# Tuning a nanobody against Haemophilus influenzae tRNA-specific adenosine deaminase

A lysine projects from a helix on the target and meets two of the nanobody's loops at once. The target is tRNA-specific adenosine deaminase from Haemophilus influenzae, and the binder is a 119-residue VHH. None of these binders has been made or assayed, so all structures and binding effects are predictions.

Target sequence: MDAAKVRSEFDEKMMRYALELADKAEALGEIPVGAVLVDDARNIIGEGWNLSIVQSDPTAHAEIIALRNGAKNIQNYRLLNSTLYVTLEPCTMCAGAILHSRIKRLVFGASDYKTGAIGSRFHFFDDYKMNHTLEVTSGVLAEECSQKLSTFFQKRREEKKIEKALLKSLSDK

Starting nanobody: EVQLVESGGGLVQPGGSLRLSCAASGFKIYYFQMSWVRQAPGKGLEWIGRISDDGDTDYNPSLQSLVTISRDNSKNTLYLQMNSLRAEDTATYYCARFVYPGSGGSYYWGQGTTVTVSS

Folding the sequences together gives this model.
């Protein structure tokens, strides 16, 4: 099996694990985004999922949690030669964190047309002068990643409709 | 929570065979590299081998002909097959999940299972 196919299969495997981490976020009522940090030997060294509501922390995105977890695990804030997998295109905050972390490669699933900083809404790395190379791969399991978010928001809208109807019923006596 | 529970140890005669099991919970072994190590009474830890997330194995050269590591992802279980057992194989056997270490190193370990090779 050639190296490109081996890498592609591993990318999909890690994105599938990131989707499983996204399920943890969803179970907590968070937007279902997951992230996995992997070293150059195929070891998972960091994991993250959205925890902004649970932790009362506006910076607790899946990417931030995974980067911090990985840095703590390897005892180094410079995450050289590692790859970050995330189910949704990073926003500008997370793109900045990715830059500071010195990771080698970013892989993301679904594009985020509202806040995505890696080519959808903004082009963060195009406008920022870097002294190191960051490789970006987009679209890995993109449909599955997108569907998970679409299903979540659809469910939230239905829950809001039911709650609104109930509250109106109670106020009408 | 991550837990590893080894089993299958016991008393076995020289020349015999034994298969040890390591049941994992709190994570899927499918995504991780897993290892077996052992500690003979009064000795340090000895690395037996590992199985990567894609099933490739790597063994301690001194044990390579005597051991086989495998896994069953559907049961979330790691195995160590040992053959042609000798008295010097008497040890407590542990499975481990690497968390790649900084200077301090981190592993998730089981409690171990004891193998005694004796007539």
């Amino acid at each position: 099996m050639d190296a490109a196919k081996v890498r592609s299969e591993f990318d999909e495997k890690m994105m599938r694990y990131a989707l499983e981490l996204a399920d943890k976020a969803e179970a907590l009522g968070e937007i279902p985004v997951g992230a996995v940090l992997v070293d150059d030997a195929r070891n998972i060294i960091g994991e993250g999922w959205n925890l902004s509501i649970v932790q009362s922390d506006p910076t607790a995105h899946a990417e931030i949690i995974a980067l911090r977890n990985g840095a703590k695990n390897i005892q180094n804030y410079r995450l050289l030669n590692s790859t970050l997998y995330v189910t949704l295109e990073p926003c500008t905050m997370c793109a900045g964190a990715i830059l500071h972390s010195r990771i080698k490669r970013l892989v993301f699933g679904a594009s985020d047309y509202k806040t995505g900083a890696i080519g959808s809404r903004f082009h963060f790395f195009d406008d920022y002068k870097m002294n190191h190379t960051l490789e970006v791969t987009s679209g890995v399991l993109a449909e599955e990643c997108s569907q998970k978010l679409s299903t979540f928001f659809q469910k939230r809208r239905e829950e809001k409709k039911i709650e609104k109807a109930l509250l109106k019923s109670l106020s009408d006596k | 929570e991550v837990q590893l529970v080894e089993s299958g140890g016991g008393l076995v005669q020289p020349g015999g065979s034994l298969r040890l099991s390591c049941a994992a919970s709190g994570f899927k072994i499918y995504y991780f590299q897993m290892s077996w190590v052992r500690q003979a009474p009064g000795k340090g830890l000895e690395w037996i081998g590992r199985i990567s997330d894609d099933g490739d194995t790597d063994y301690n050269p001194s044990l390579q002909s005597l051991v086989t590591i495998s896994r069953d992802n559907s049961k979330n279980t790691l195995y160590l097959q040992m053959n042609s057992l000798r008295a010097e194989d008497t040890a407590t056997y542990y499975c481990a999940r690497f968390v790649y270490p900084g200077s301090g190193g981190s592993y998730y370990w089981g409690q171990g299972t004891t193998v005694t090779v004796s007539s």

Numbering runs sequentially along each chain, with no antibody scheme. That lysine is target K13, and it touches binder Y30 and Y31 in CDR1 and D53 in CDR2. CDR1 also reaches target Y17, E20 and the loop spanning A41 to I44, while CDR3 rests against target N73 and I74. Each variant is compared with the reference, meaning the best design so far.

## D53W

D53W gives a large loss in predicted affinity. In the reference, binder D53 forms salt bridges with target K13 and R42, plus a backbone hydrogen bond to K13. With tryptophan, the nanobody has no reliable placement. Putting a bulky neutral ring between two positive side chains probably removes an electrostatic anchor.

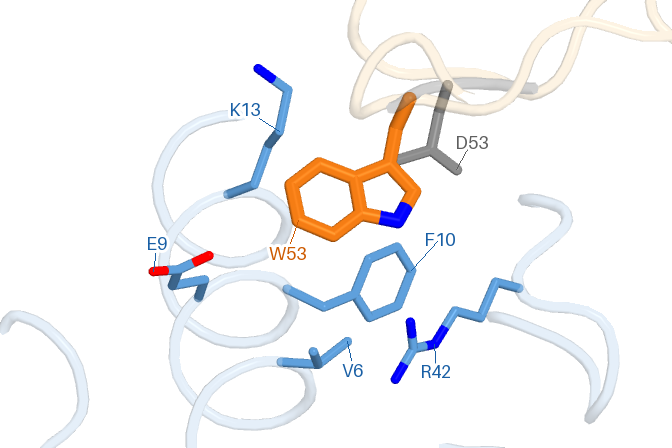
D53W with target V6, E9, F10, K13 and R42; in close-ups the old side chain is gray, the new one orange and the target's residues blue. Throughout, dashed lines are the polar contacts of just the one model drawn; the description keeps to bonds found in a majority of the models.

## Y31R

Here's the takeaway for Y31R: predicted binding deteriorates sharply. Binder Y31 lies against K13, Y17 and E20 on the target helix and hydrogen-bonds to E20. Arginine could in principle pair with that glutamate, but no convincing complex emerges. Losing the ring and adding positive charge near target K13 may both hurt.

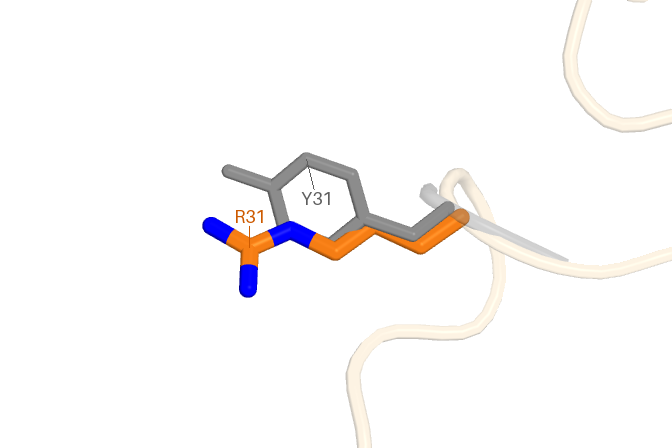
Y31R, with the old binder overlaid on the new pose and no target residue near enough to draw.

## Y107H

Relative to the reference, Y107H is predicted to benefit binding. Neither side chain makes a consistent target contact from this CDR3 position, although binder D53 gains one with target F10. The effect may be indirect, and the contacts don't really explain it. H107 is carried forward.

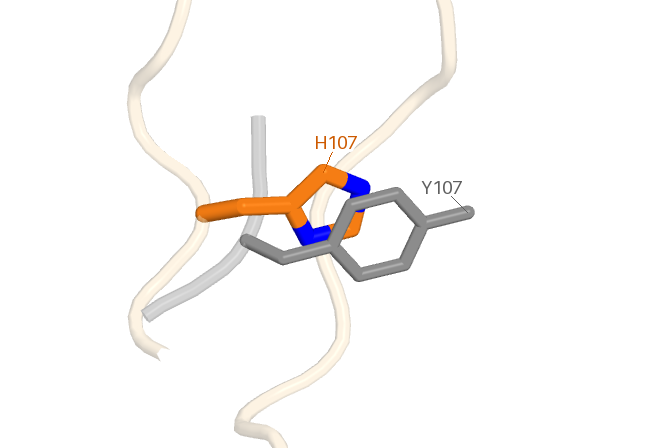
Y107H, with no target residue near enough to draw.

## F98G

It seems that F98G, placed in the reference, is favorable to modelled binding. Binder F98 in CDR3 leans on target N43, and glycine gives up that contact. The pose shifts, binder V99 settles against N43 instead, and binder D53 leaves target F10. Removing the ring may let the loop seat more comfortably. The reference now carries G98 and H107.

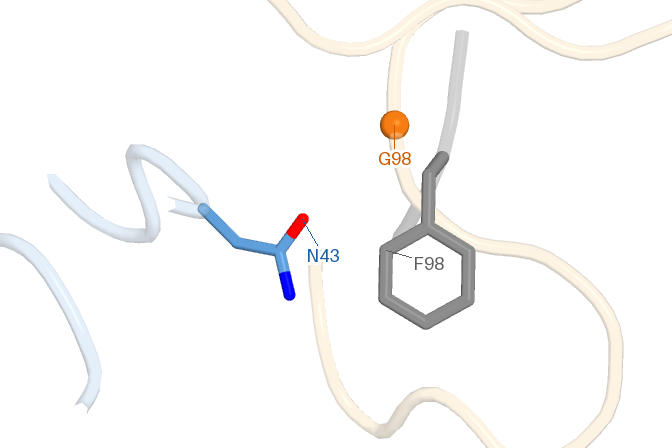
F98G beside target N43.

## S106H

The predicted effect of S106H is neutral. Binder S106 in CDR3 only grazes target N73, and histidine finds no lasting partner. Contacts appear elsewhere, including binder Y31 with target R16 and binder S103 with target I74, but they bring no net advantage. Serine stays.

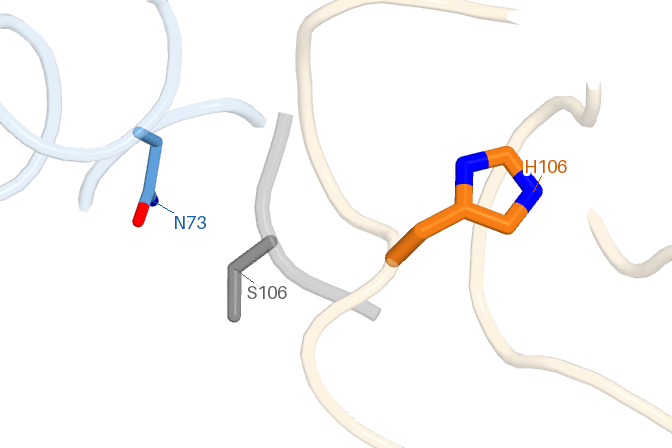
S106H beside target N73.

## F32W

With F32W, predicted affinity drops steeply. Binder F32 in CDR1 nestles against target Y17 and I44, between the helix and the loop. Tryptophan is also aromatic, yet the variant has no dependable pose. My reading is that the double ring is too large for this spot.

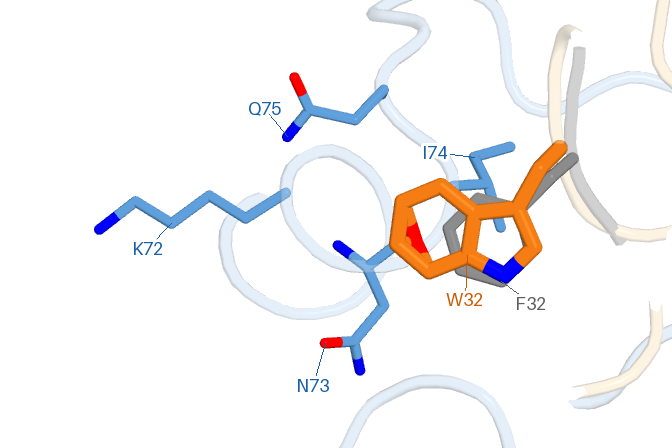
F32W, with the old binder overlaid on the new pose and target K72, N73, I74 and Q75 drawn.

## S106M

For S106M, the upshot is that computed binding deteriorates badly. Serine's light contact with target N73 gives way to a complex with no well-defined arrangement. So small a contact doesn't explain the loss, and neither does bulk alone, since histidine is tolerated here.

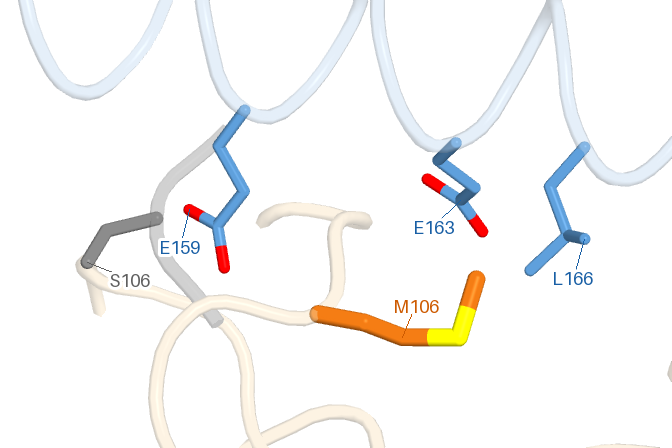
S106M, with the old binder overlaid on the new pose and target E159, E163 and L166 drawn.

## D53E

D53E is expected to be highly detrimental to binding. Glutamate keeps the charge that binder D53 offers target K13 and R42, but the nanobody no longer settles into a credible pose. The replacement adds just one methylene, which suggests that the carboxylate must be precisely positioned.

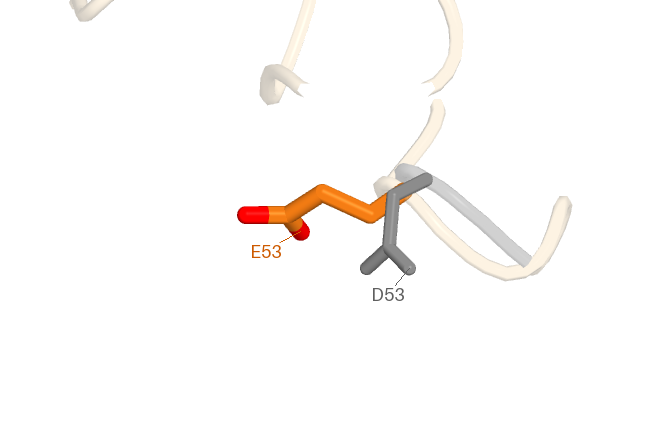
D53E, with the old binder overlaid on the new pose and no target residue within drawing range.

## K28S

K28S seems inconsequential for predicted binding. Binder K28 in CDR1 lies against target E20 and forms a salt bridge with it, while serine does neither. Binder Y31 picks up target M14 and R16, and binder R71 no longer sits near the like charge of target K13. The bridge may be worth little, or these changes may offset its loss. The reference keeps K28.

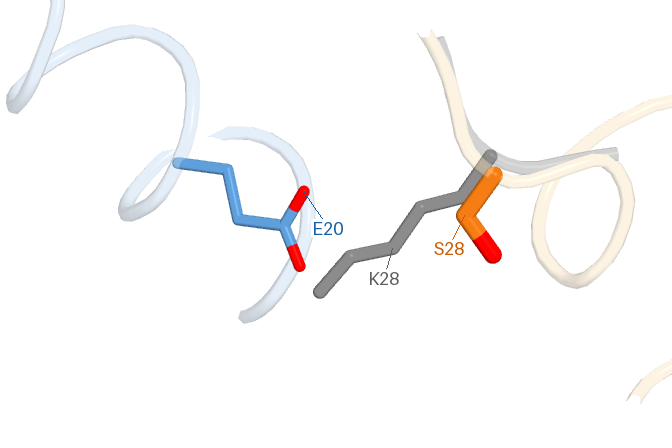
K28S beside target E20.

## D53R

The modelled effect of D53R is strongly unfavorable. Where aspartate pairs with target K13 and R42, arginine would bring another positive charge, and no trustworthy pose results. Repulsion is plausible, but tryptophan and glutamate fare badly too, so the position appears to need both negative charge and short reach.

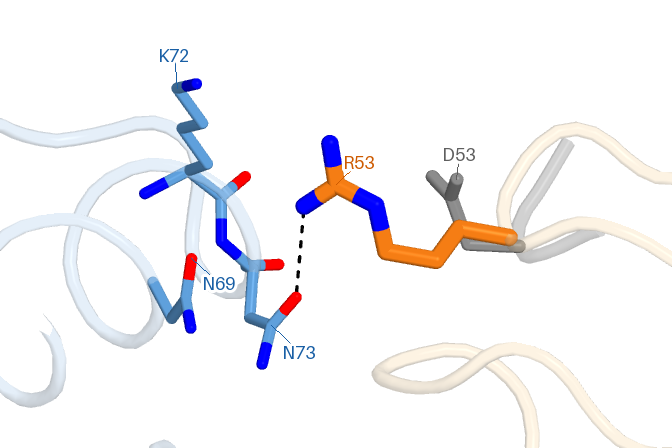
D53R, with the old binder overlaid on the new pose and target N69, K72 and N73 drawn.

## D54E

D54E brings a loss in predicted affinity. Binder D54 in CDR2 forms a salt bridge with target R42, and glutamate reaches both R42 and K13. Other contacts appear too, although binder V99 loses target N43. The longer, more flexible chain may carry a cost, but the contacts don't settle it. An extra salt bridge is no guarantee of improvement.

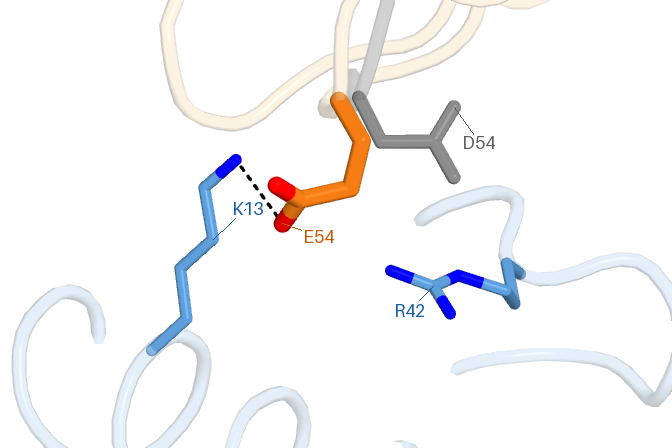
D54E beside target K13 and R42.

## Y31H

The takeaway for Y31H is that predicted binding falls off severely. Tyrosine covers target K13, Y17 and E20, whereas the histidine variant cannot be placed with confidence. The smaller ring probably cannot supply the same surface or reach E20 for the hydrogen bond. Together with Y31R, this points to a need for tyrosine's particular shape.

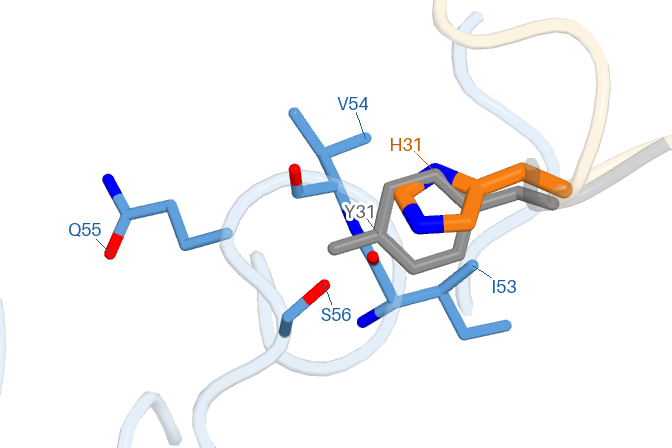
Y31H, with the old binder overlaid on the new pose and target I53, V54, Q55 and S56 drawn.

## S106G

Against the reference, S106G is predicted to be neutral for binding. Serine's glancing contact with target N73 becomes a backbone hydrogen bond. Binder Y31 gains target M14 and R16, while binder V99 loses target N43. The serine side chain looks dispensable, but removing it gains nothing, so it stays.

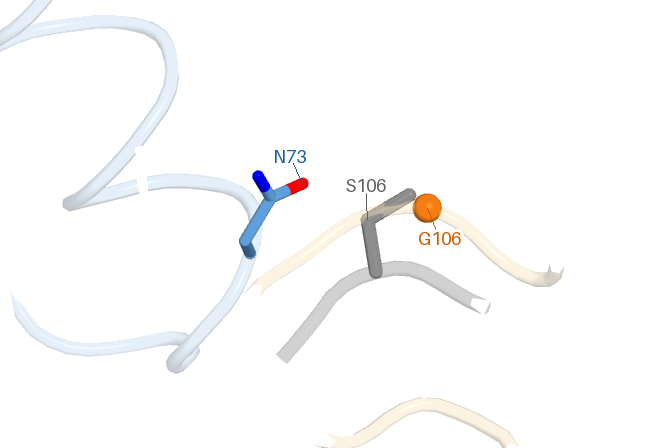
S106G beside target N73.

## S106T

S106T appears unfavorable to computed binding. Threonine sits more firmly against target N73 than serine does, but binder D54 loses its salt bridge with target R42 and binder V99 loses target N43. A closer fit at this edge may come at the expense of more useful contacts elsewhere.

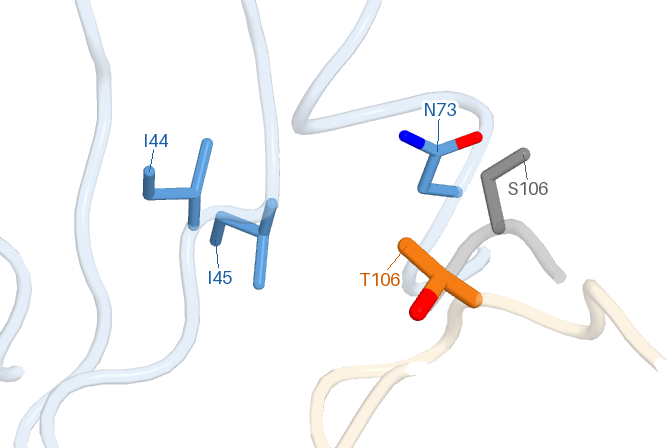
S106T with target I44, I45 and N73.

## F32H

F32H comes out neutral for predicted binding. Histidine keeps phenylalanine's contacts with target Y17 and I44 and adds a hydrogen bond to Y17. Set beside F32W, this suggests that ring size matters more here than polarity. The reference retains F32.

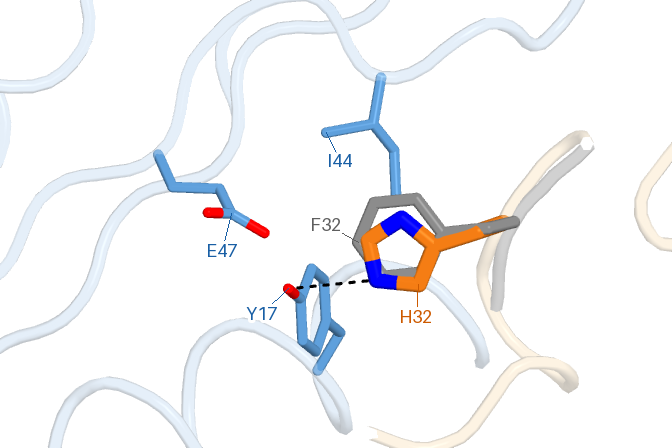
F32H with target Y17, I44 and E47.

## Q33E

Q33E produces a large drop in predicted affinity. Binder Q33 in CDR1 hydrogen-bonds to target N43 and the backbone of target A41, and with glutamate no clear binding mode remains. An amide can donate a hydrogen bond to a backbone carbonyl and a carboxylate cannot, which is a likely reason.

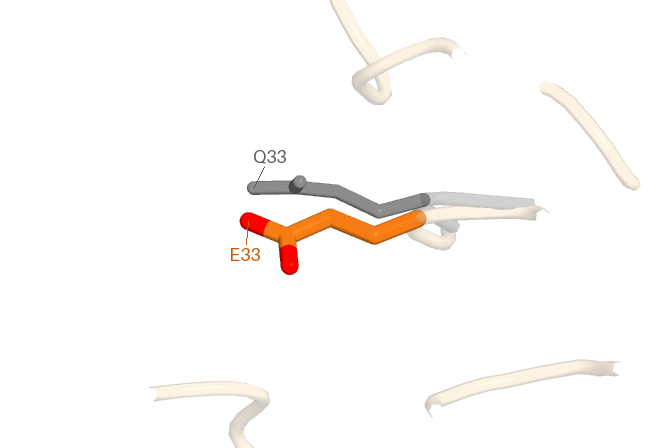
Q33E, with the old binder overlaid on the new pose and no target residue close enough to show.

## Q33N

Here's the upshot for Q33N: predicted binding improves. Asparagine keeps the hydrogen bonds to target A41 and N43 and adds one to the backbone of target R42. Binder D53 also regains target F10. The shorter amide seems to fit this loop better, and N33 joins the reference.

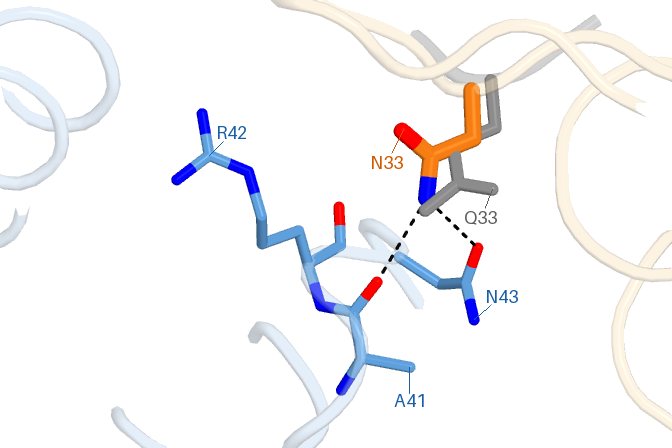
Q33N with target A41, R42 and N43.

## D54Q

D54Q is expected to be detrimental to binding. The salt bridge from binder D54 to target R42 becomes a hydrogen bond, and binder D53 loses its own bridge to R42. New contacts from binder Y100 to target A41 and N43 don't make up the difference. Given D54E, both charge and length probably matter, and D54 stays.

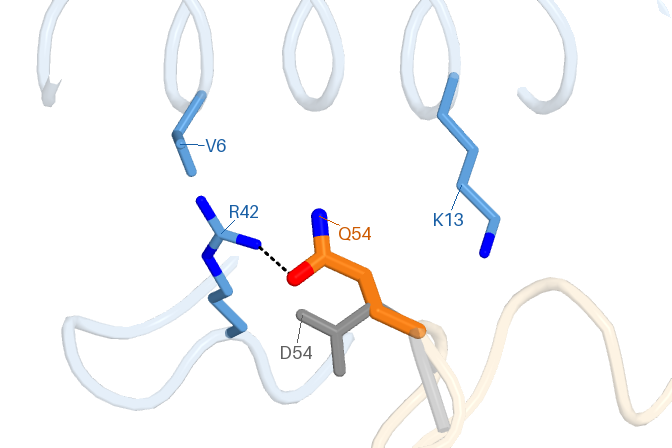
D54Q with target V6, K13 and R42.

## The resulting design and what the target wants

The best design combines Q33N, F98G and Y107H. Its predicted binding is far better than that of the starting nanobody, and its interface is modelled with moderate confidence.

Final nanobody: EVQLVESGGGLVQPGGSLRLSCAASGFKIYYFNMSWVRQAPGKGLEWIGRISDDGDTDYNPSLQSLVTISRDNSKNTLYLQMNSLRAEDTATYYCARGVYPGSGGSHYWGQGTTVTVSS

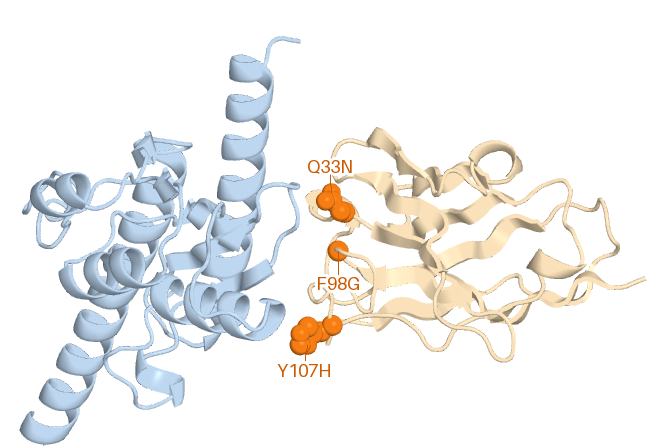
The whole final complex, with the target pale blue, the binder pale orange and the side chains changed by Q33N, F98G and Y107H as orange spheres.

The predictions favor an interface carried by CDR1 and CDR2. Target K13 and R42 are best met by short acidic side chains, with aspartate at binder position 54 and especially at 53. The target helix prefers tyrosine at binder position 31, and the patch formed by target Y17 and I44 accepts a single ring, phenylalanine or histidine, at 32. The target loop from A41 to N43 suits a neutral amide at binder position 33, preferably asparagine. The salt bridge from binder K28 looks optional.

In CDR3, the predictions favor glycine over phenylalanine at 98 and histidine over tyrosine at 107. In the final model, binder V99 touches target N43, binder H107 now reaches target N73, and binder R97 forms a salt bridge with target E47. Binder position 106 tolerates serine, glycine or histidine, but disfavors threonine and especially methionine.

On the binder, the predictions argue against lengthening or neutralizing the CDR2 aspartates, trading Y31 for arginine or histidine, enlarging the ring at 32, or putting an acid at 33.